# Reading a minibinder's interface with glucose-1-phosphate thymidylyltransferase, mutant by mutant

The target is glucose-1-phosphate thymidylyltransferase.

Target sequence: MKGIVLAGGSGTRLYPITKGVSKQLVPIYDKPMVYYPISVLMLAGIKEILIITTPEDQSSFQRLLGDGSELGIRFEYVVQPSPDGLAQAFILGRDFLAGDDACLVLGDNIYYGHGIPQLLANAVLNVKNESKATVFGYHVNDPERYGVAEFDASGTVISLEEKPKSPKSNYAVTGLYFYPSDVVDMACQVKPSGRGELEITTLNQMYLDQGRLKVELLGRGYAWLDTGTHESLLEASQYIETIEKRQGLKVACLEEIAYEMGYINKDQLLALAEPLLKNQYGQYLVKRAKEGRKL

Starting binder: SHETDFYLDLFYEMIGNGAPPEVLSLYRRLLVRFLRATMPPSDDLEDMLDEVTDAVEDEDFDRAEAILRDFFSR

Folding the sequences together gives this model.
């Protein structure tokens, strides 16, 4: 399975940030925002990751992330020339995916919760063993902002609606999507919406119509942080700070995850810590290396 | 660190490109939190962060840039 981070699109920029500052590049507490969705892909066992950016931002993402080799993974980069919708990610990623199963995550989506590795492992198995797309529902107060999933009495998904005026549920479909290897062919069949975009909800509806869509619910023990406003962005940064200080454990520490997942060994983790030993981040990595892998 | 250099350069670019004051104020709040979390604790660090905060609140972005460049240049 290969991963795609979509860090393009016009709707995710902090207004009035001008001349190429993408929201996904700003820090959320002690690390870049884009580390959080990358961490989800890495925890799912994904080692090949495509970063889709705007034309203006690609060089900044390359400076920040490099080629991923120090983390035992591989980053590739593609430009999204215009904001033609989320389903375009699979069309742009066709050559990168090369017929593999795919996971798409939005570059501004921040997840926290116990059981995330098990949730991700289940989604990978739904795709691999059942050829079913898997997406995630989260209970929100403002479902009209999102794609909305409706369920029957048995808990089976029965409808999807993009930004409904009268939502049929409070379950928003989050920006994390697992798809079988036919996703590129399915995405090529998506017609532009009334907004002129290749909508991800249309792609998900196509899988639903085939009986090949699962919607897994993120329970109350999970956080899906809003970054859509200046206020919510600062609240997300404060939320991560509170959790990390309380637990003494980092969220989305890519070096730690690479070590825990076995992508790098202890000596490689210590090498990553070496230029950082004067700060708490590097001292944390040394502590984790000394403690060993914990899962 | 690599991330520290990246975030400093990003702030300098935003100032040089004439980013709106509310954007620079938001980014400064994120940057100060990042630097406090990732740098070795010191009185010099806290003094620098306070001076940067004051400069940005006064909309004196050239002064904010100069304070940061001086602190990280030794």
């Amino acid at each position: 399975m290969k991963g795609i981070v979509l860090a393009g699109g016009s709707g995710t920029r902090l207004y009035p940030i001008t001349k190429g500052v993408s929201k996904q590049l700003v820090p959320i507490y002690d690390k870049p925002m884009v580390y959080y969705p990358i961490s989800v892909l890495m925890l799912a066992g994904i080692k090949e990751i495509l970063i889709i950016t705007t034309p203006e931002d690609q060089s900044s993402f390359q400076r920040l992330l490099g080629d991923g080799s120090e983390l035992g993974i591989r980053f590739e980069y593609v430009v999204q020339p215009s904001p033609d919708g989320l389903a375009q990610a699979f069309i742009l990623g066709r050559d990168f995916l090369a017929g593999d199963d795919a996971c798409l995550v939005l570059g501004d989506n921040i997840y926290y919760g116990h059981g995330i590795p098990q949730l991700l492992a289940n989604a990978v198995l739904n795709v691999k063993n059942e050829s079913k797309a898997t997406v995630f529902g989260y209970h929100v107060n403002d479902p009209e902002r999102y794609g909305v999933a409706e369920f029957d009495a048995s808990g089976t998904v029965i409808s999807l609606e993009e930004k409904p005026k009268s939502p049929k549920s409070n379950y928003a479909v989050t920006g994390l999507y697992f798809y079988p290897s036919d996703v590129v062919d399915m995405a090529c069949q998506v017609k532009p919406s009334g907004r002129g975009e290749l909508e991800i909800t249309t792609l998900n509806q196509m899988y639903l119509d085939q009986g090949r869509l699962k919607v897994e619910l993120l329970g109350r023990g999970y956080a899906w942080l809003d970054t859509g406003t200046h206020e919510s962005l600062l609240e997300a940064s404060q939320y991560i700070e509170t959790i990390e200080k309380r637990q003494g454990l980092k969220v989305a520490c890519l070096e730690e995850i690479a070590y825990e997942m076995g992508y790098i060994n202890k000596d490689q983790l210590l090498a990553l810590a070496e230029p950082l030993l004067k700060n708490q981040y590097g001292q944390y990595l040394v502590k984790r290396a000394k403690e060993g892998r914990k899962l | 660190s690599h991330e520290t250099d990246f975030y400093l350069d990003l702030f300098y670019e935003m100032i040089g490109n004439g980013a709106p004051p509310e954007v620079l104020s938001l980014y400064r709040r994120l940057l100060v939190r990042f630097l406090r979390a990732t740098m070795p604790p010191s009185d010099d660090l806290e003094d620098m962060l306070d001076e940067v905060t004051d400069a940005v609140e006064d909309e004196d972005f050239d002064r904010a840039e100069a304070i940061l460049r001086d602190f990280f240049s030794r």

Structures and outcomes here are all computed, not measured; the effects are what a structure prediction model expects, and real binding may differ.

## Helix 1 and the loop that follows it

The first mutant carries a pair of replacements in the binder, L10->Q and P20->N. L10 sits on helix 1 and rests against target V21. P20 sits in the loop between the helices, against target P16.

After L10->Q and P20->N, does the binder bind the target more or less avidly?

Prediction: More avidly, it seems. Both replacements are carried forward. Q10 only grazes target G20 and L25, while N20 stays against P16. Elsewhere, the binder's Y27 gains contact with target P27, but its Y7 loses a hydrogen bond to the backbone of target L25. These contacts don't clearly explain the gain, and the two replacements were not tested apart.

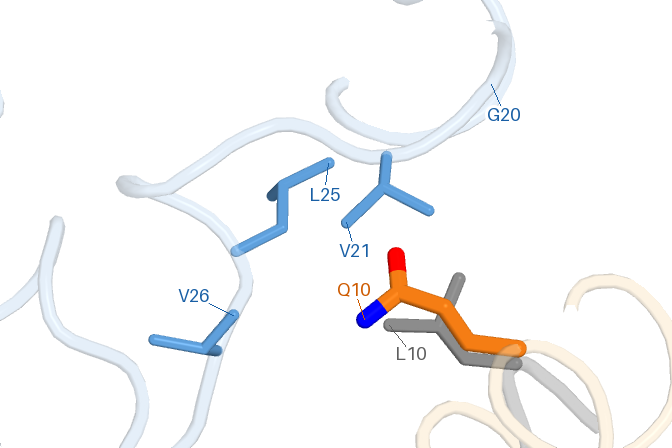
Close-up of L10->Q, with target residues G20, V21, L25 and V26. These views use one predicted model apiece and draw its polar contacts as dashes; the discussion ignores those that don't recur across predictions.

The next mutant has Y7->F, also on helix 1. In the best design so far, Y7 lies against target V26, P27 and P32.

Is Y7->F deleterious to binding of the target?

Prediction: No; it is expected to be advantageous, and by a large margin. F7 is carried forward. It keeps the same three neighbors, and the binder's Q10 now makes a side-chain hydrogen bond to the backbone of target L25. A likely reason is that a plain aromatic ring suits this greasy patch better than one carrying a polar hydroxyl.

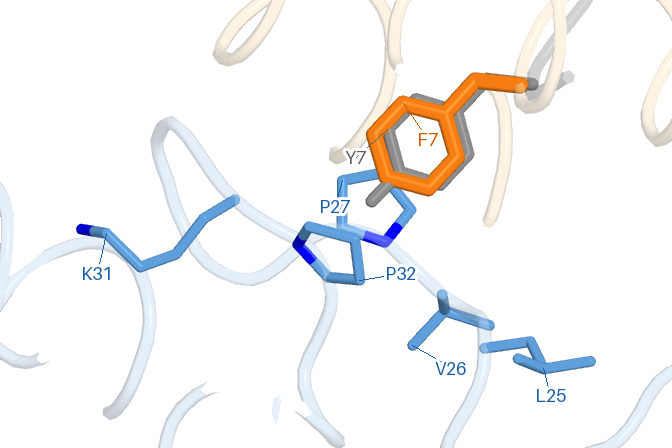
Close-up of Y7->F, with target residues L25, V26, P27, K31 and P32.

Back in the binder's loop, A19->D replaces a small side chain that has only slight contact with target K19.

We are trying to decide which designs to keep, so may I ask whether the A19->D variant should bind the target worse than the best design so far?

Prediction: Yes, far worse than the reference, so A19 stays. The model cannot place D19 with confidence. An acid near a lysine might look promising on paper, but no such pairing is seen, and the contacts don't explain why the loss is so large.

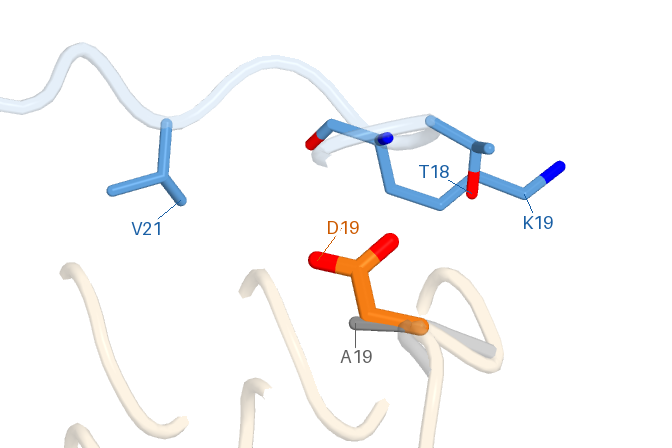
Close-up of A19->D, the mutant laid onto the earlier design's pose, with target residues T18, K19 and V21.

## The leucines of helix 2

L26->F changes a binder residue on helix 2. L26 nestles among target L14, H230 and L234.

Assuming the L26->F variant were built, would it beat the best design so far at binding the target?

Prediction: Probably not; it would fall far short, and L26 is kept. The binder takes up a different pose, in which F26 meets target L25, S60 and L64 instead. The likely trouble is size: the larger ring may not fit where leucine sat.

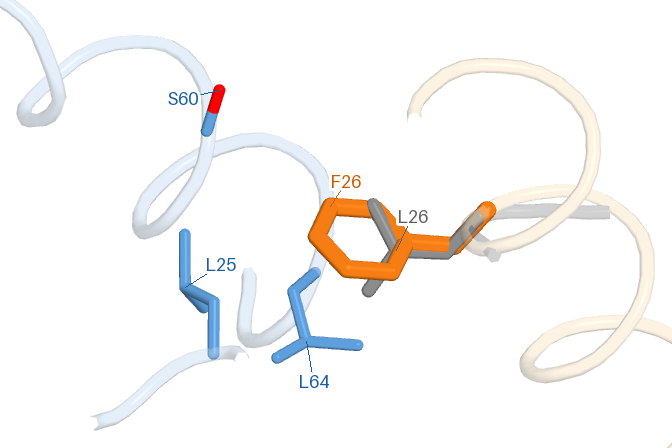
Close-up of L26->F, the old binder laid onto the new pose, with target residues L25, S60 and L64.

L30->I is a subtle replacement, also on helix 2. L30 touches target V26, P27 and L234.

Classify the effect of L30->I on binding to the target as increased, decreased or unchanged.

Prediction: Decreased, and strongly; L30 stays. I30 still meets V26 and P27 but no longer L234. The binder's F7 also loses V26, and its E22 loses target H230. Isoleucine is about as greasy as leucine but branches differently, so side-chain shape probably matters here.

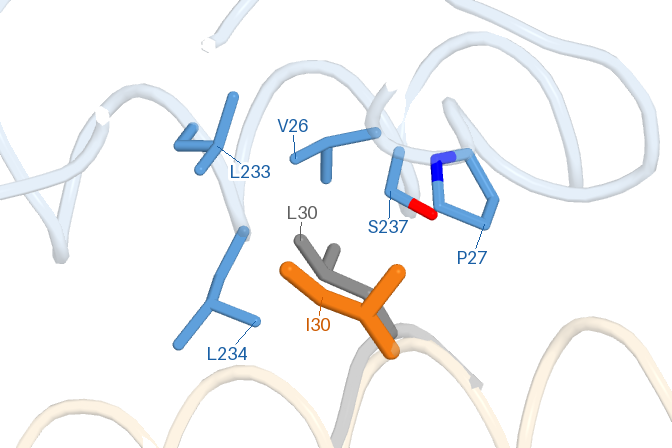
Close-up of L30->I, with target residues V26, P27, L233, L234 and S237.

## From helix 1 to helix 2 and back

F6->D is a replacement on helix 1. The binder's F6 is surrounded by target L25, S60, R63 and L64.

After F6->D, does the binder bind the target more or less avidly?

Prediction: Less avidly, it seems, and by a wide margin, so F6 is kept. The pose changes and D6 has no lasting contact with the target. A short, charged side chain probably cannot replace the greasy contact that phenylalanine makes with L25 and L64.

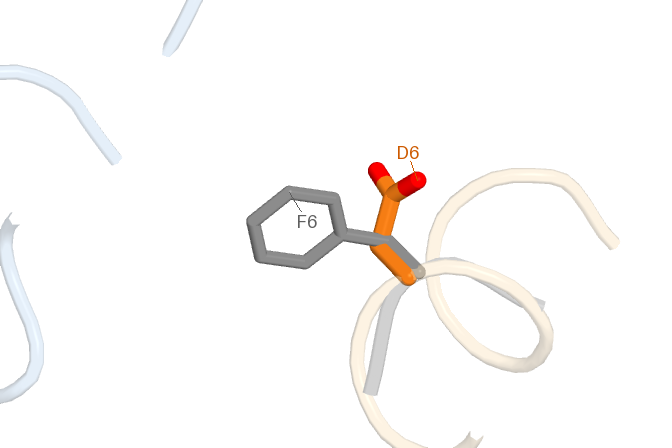
Close-up of F6->D, the old binder laid onto the new pose, with no target residue close enough to be drawn.

V23->E puts an acid near the start of helix 2, where the binder's V23 leans on target Y15.

Is V23->E deleterious to binding of the target?

Prediction: No; it is expected to be advantageous, and E23 is carried forward. E23 now rests on target I17. Farther along helix 2, the binder's R33 gains a side-chain hydrogen bond to the backbone of target L234. That added bond may contribute, though the contacts at position 23 itself don't account for the gain.

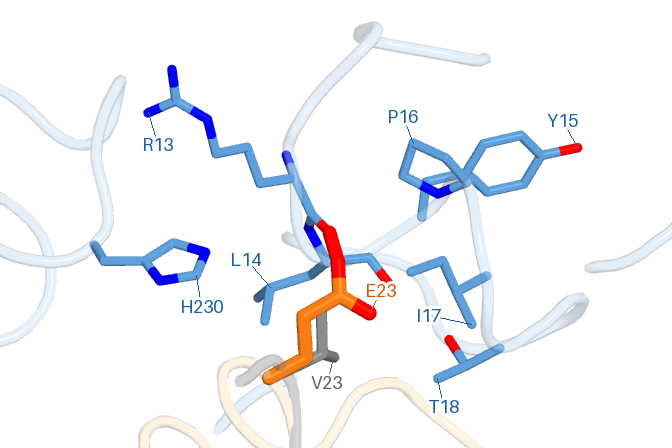
Close-up of V23->E, with target residues R13, L14, Y15, P16, I17, T18 and H230.

L30->F returns to the binder leucine that meets target V26, P27 and L234, this time with a bulky ring.

We are trying to decide which designs to keep, so may I ask whether the L30->F variant should bind the target worse than the best design so far?

Prediction: Yes, far worse than the reference; L30 stays. F30 has no reliable position in the model. The ring is probably too large for the space that leucine fills.

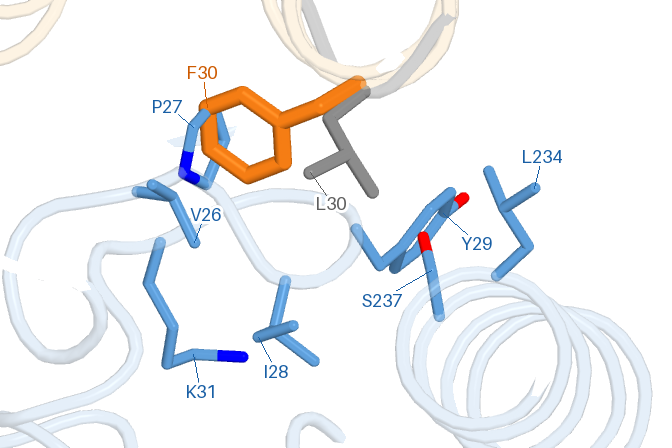
Close-up of L30->F, the mutant laid onto the earlier design's pose, with target residues V26, P27, I28, Y29, K31, L234 and S237.

E3->K reverses a charge near the start of helix 1. The binder's E3 touches target P32 and Y35 and hydrogen-bonds to Y35, but it also sits close to target E255, another acid.

Assuming the E3->K variant were built, would it beat the best design so far at binding the target?

Prediction: Probably not; they'd be about even, and E3 is kept. K3 forms a salt bridge with E255 and still touches P32, but it gives up Y35. The binder's H2 gains contact with target R63 while losing its contact with L64 and its hydrogen bond to that residue's backbone, and E22 loses target H230. The better charge match may simply be offset by these losses.

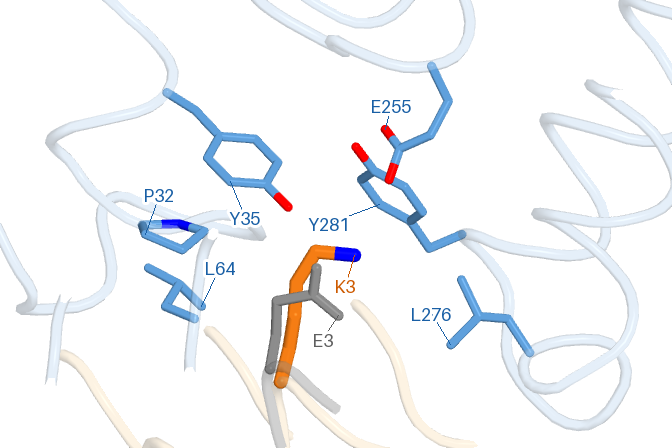
Close-up of E3->K, with target residues P32, Y35, L64, E255, L276 and Y281.

## R33's polar surroundings, and the loop again

This mutant pairs L26->N with R33->F, both on helix 2. The binder's L26 touches target H230 and L234. Its R33 lies against target Y29, S237 and Q238, hydrogen-bonds to S237, Q238 and the backbone of L234, and forms a salt bridge with E241.

Classify the effect of L26->N and R33->F on binding to the target as increased, decreased or unchanged.

Prediction: Decreased, and strongly; both original residues stay. Neither new side chain is placed with confidence. Asparagine is a poor stand-in for a greasy leucine, and phenylalanine is a poor match for polar neighbors, so either could be at fault; this mutant cannot say which.

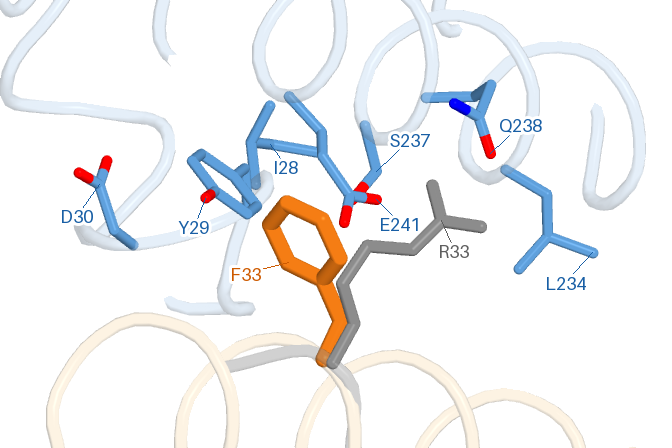
Close-up of R33->F, the mutant laid onto the earlier design's pose, with target residues I28, Y29, D30, L234, S237, Q238 and E241.

R33->Y tests the same binder arginine alone, with the same hydrogen bonds and salt bridge at stake.

After R33->Y, does the binder bind the target more or less avidly?

Prediction: Less avidly, it seems, and by a wide margin; R33 is kept. Y33 still touches target Y29, S237, Q238 and E241, and hydrogen-bonds to E241. Elsewhere, though, the binder's H2 loses L64, E22 loses H230 and L26 loses L234. With so much local contact surviving, the bulky ring itself may be what fits badly.

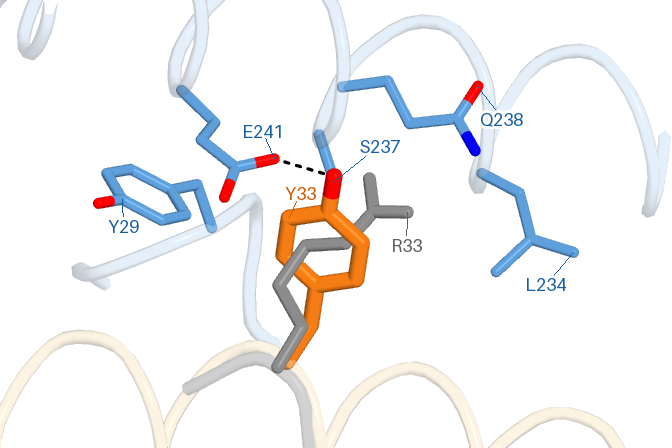
Close-up of R33->Y, with target residues Y29, L234, S237, Q238 and E241.

N20->F moves to the binder's loop, where N20 currently has no lasting contact with the target.

Is N20->F deleterious to binding of the target?

Prediction: Yes, strongly deleterious, so N20 stays. F20 cannot be placed reliably. A large greasy side chain may find nowhere suitable to settle here, though the contacts alone don't show why the drop is so large.

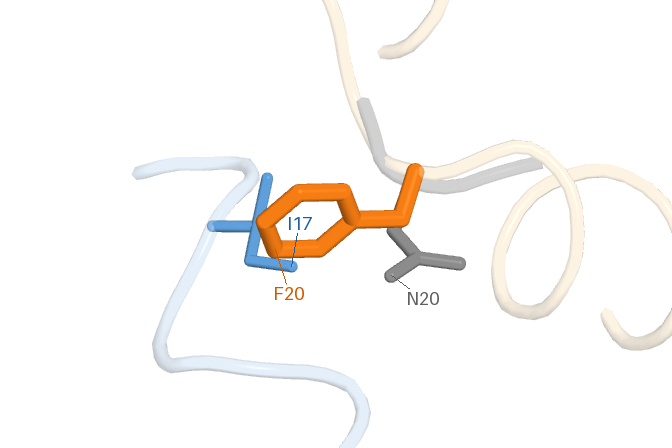
Close-up of N20->F, the mutant laid onto the earlier design's pose, with target residue I17.

R33->I swaps the binder's arginine, with its polar contacts to target S237, Q238, E241 and the backbone of L234, for a greasy side chain.

We are trying to decide which designs to keep, so may I ask whether the R33->I variant should bind the target worse than the best design so far?

Prediction: Yes, far worse than the reference; R33 stays. I33 has no confident position. A side chain that can neither hydrogen-bond nor carry charge is probably ill-suited to these polar neighbors.

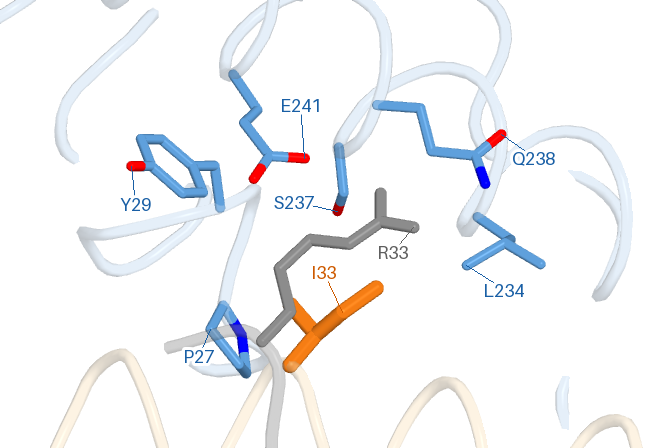
Close-up of R33->I, with target residues P27, Y29, L234, S237, Q238 and E241.

R33->N puts a short, uncharged but polar side chain in the same place, with the same arginine contacts at stake.

Assuming the R33->N variant were built, would it beat the best design so far at binding the target?

Prediction: Probably not; they'd be about even, and R33 is kept. N33 only grazes target Y29 and S237, and the binder's E22 loses H230. So many lost contacts would suggest a weaker design, and the contacts don't explain why none is predicted. Perhaps a small polar side chain is at least compatible with this spot.

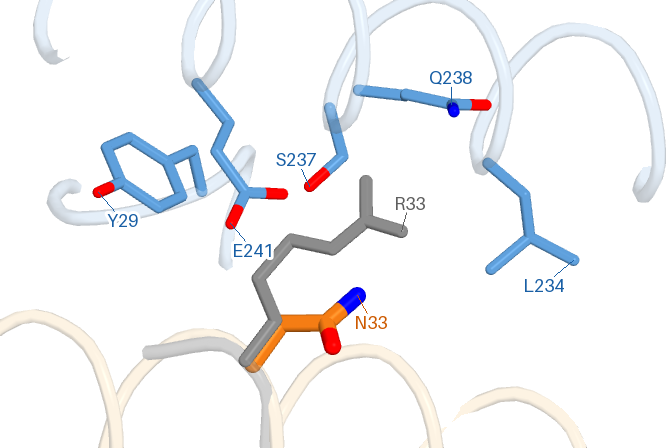
Close-up of R33->N, with target residues Y29, L234, S237, Q238 and E241.

## Both ends of helix 2, then helix 1 once more

This mutant pairs E23->K with F34->W on helix 2. The binder's E23 rests on target I17, and its F34 meets target P27, Y29 and D30.

Classify the effect of E23->K and F34->W on binding to the target as increased, decreased or unchanged.

Prediction: Decreased; both original residues stay. K23 shifts to target Y15, and W34 keeps P27 and D30 but loses Y29. On helix 1, the binder's H2 loses L64 along with the hydrogen bond to its backbone, and E3 loses P32. The reversed charge or the larger ring could be responsible, and nothing here separates them.

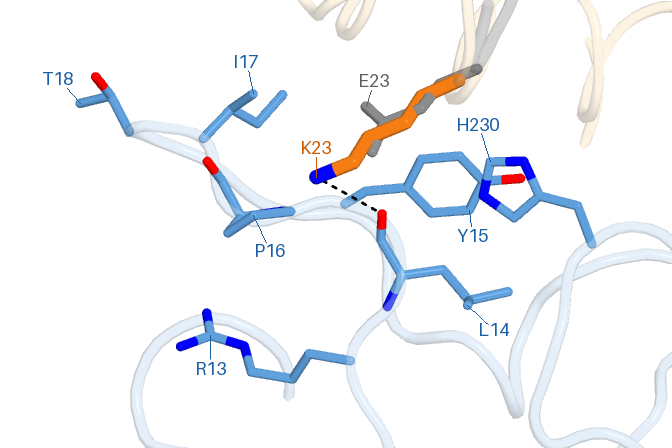
Close-up of E23->K, with target residues R13, L14, Y15, P16, I17, T18 and H230.

F7->L returns to helix 1, where the binder's F7 lies against target V26, P27, K31 and P32.

After F7->L, does the binder bind the target more or less avidly?

Prediction: Less avidly, it seems, and by a wide margin; F7 is kept. The pose shifts, L7 has no lasting contact with the target, and R33 loses its hydrogen bond to the backbone of L234. Leucine is greasy too, so the missing aromatic ring is the likely reason.

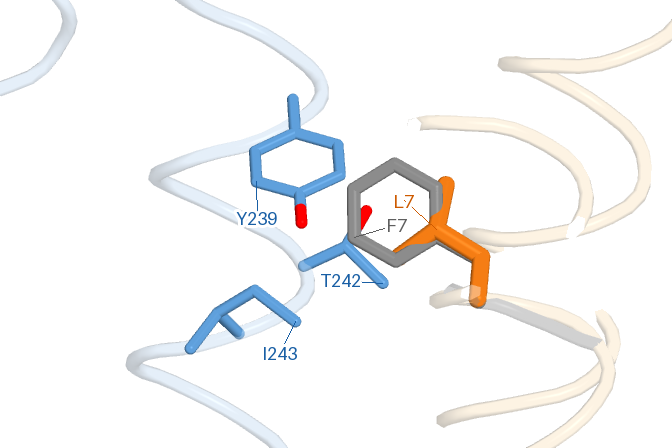
Close-up of F7->L, the old binder laid onto the new pose, with target residues Y239, T242 and I243.

## The finished interface

The overall best is the design with L10->Q, P20->N, Y7->F and V23->E, predicted to bind far better than the starting binder.

Final binder: SHETDFFLDQFYEMIGNGANPEELSLYRRLLVRFLRATMPPSDDLEDMLDEVTDAVEDEDFDRAEAILRDFFSR

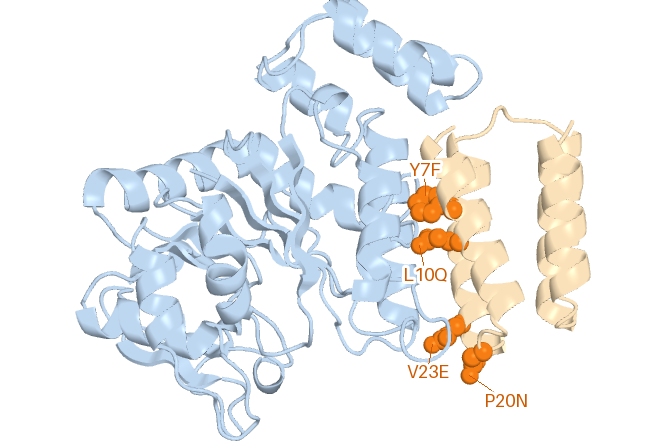
The whole final complex, target pale blue and binder pale orange, with the side chains that differ from the start shown as orange spheres.

## What this target wants from a binder

The predictions favor a greasy core with polar contacts around it. On helix 1, keep phenylalanine at positions 6 and 7. F6 fills the space near target L25 and L64, where aspartate fails. F7 covers V26, P27 and P32, where tyrosine is weaker and leucine far worse.

On helix 2, keep leucine at 26 and 30, facing target L234 and its neighbors. Phenylalanine fails at both, and even isoleucine fails at 30. Asparagine at 26 was tried only alongside a change at 33, so its own effect is unknown.

At 33, favor a polar, non-aromatic side chain. Arginine makes the richest contacts, with S237, Q238 and E241, and asparagine is predicted to hold even, while tyrosine and isoleucine fall far behind. At position 3, either charge seems acceptable: glutamate reaches Y35 and lysine pairs with E255.

Glutamate is favored over valine at 23. Lysine there and tryptophan at 34 did worse together, so neither can be blamed alone. Glutamine at 10 and asparagine at 20 helped as a pair, with the credit unresolved. In the loop, avoid aspartate at 19 and phenylalanine at 20.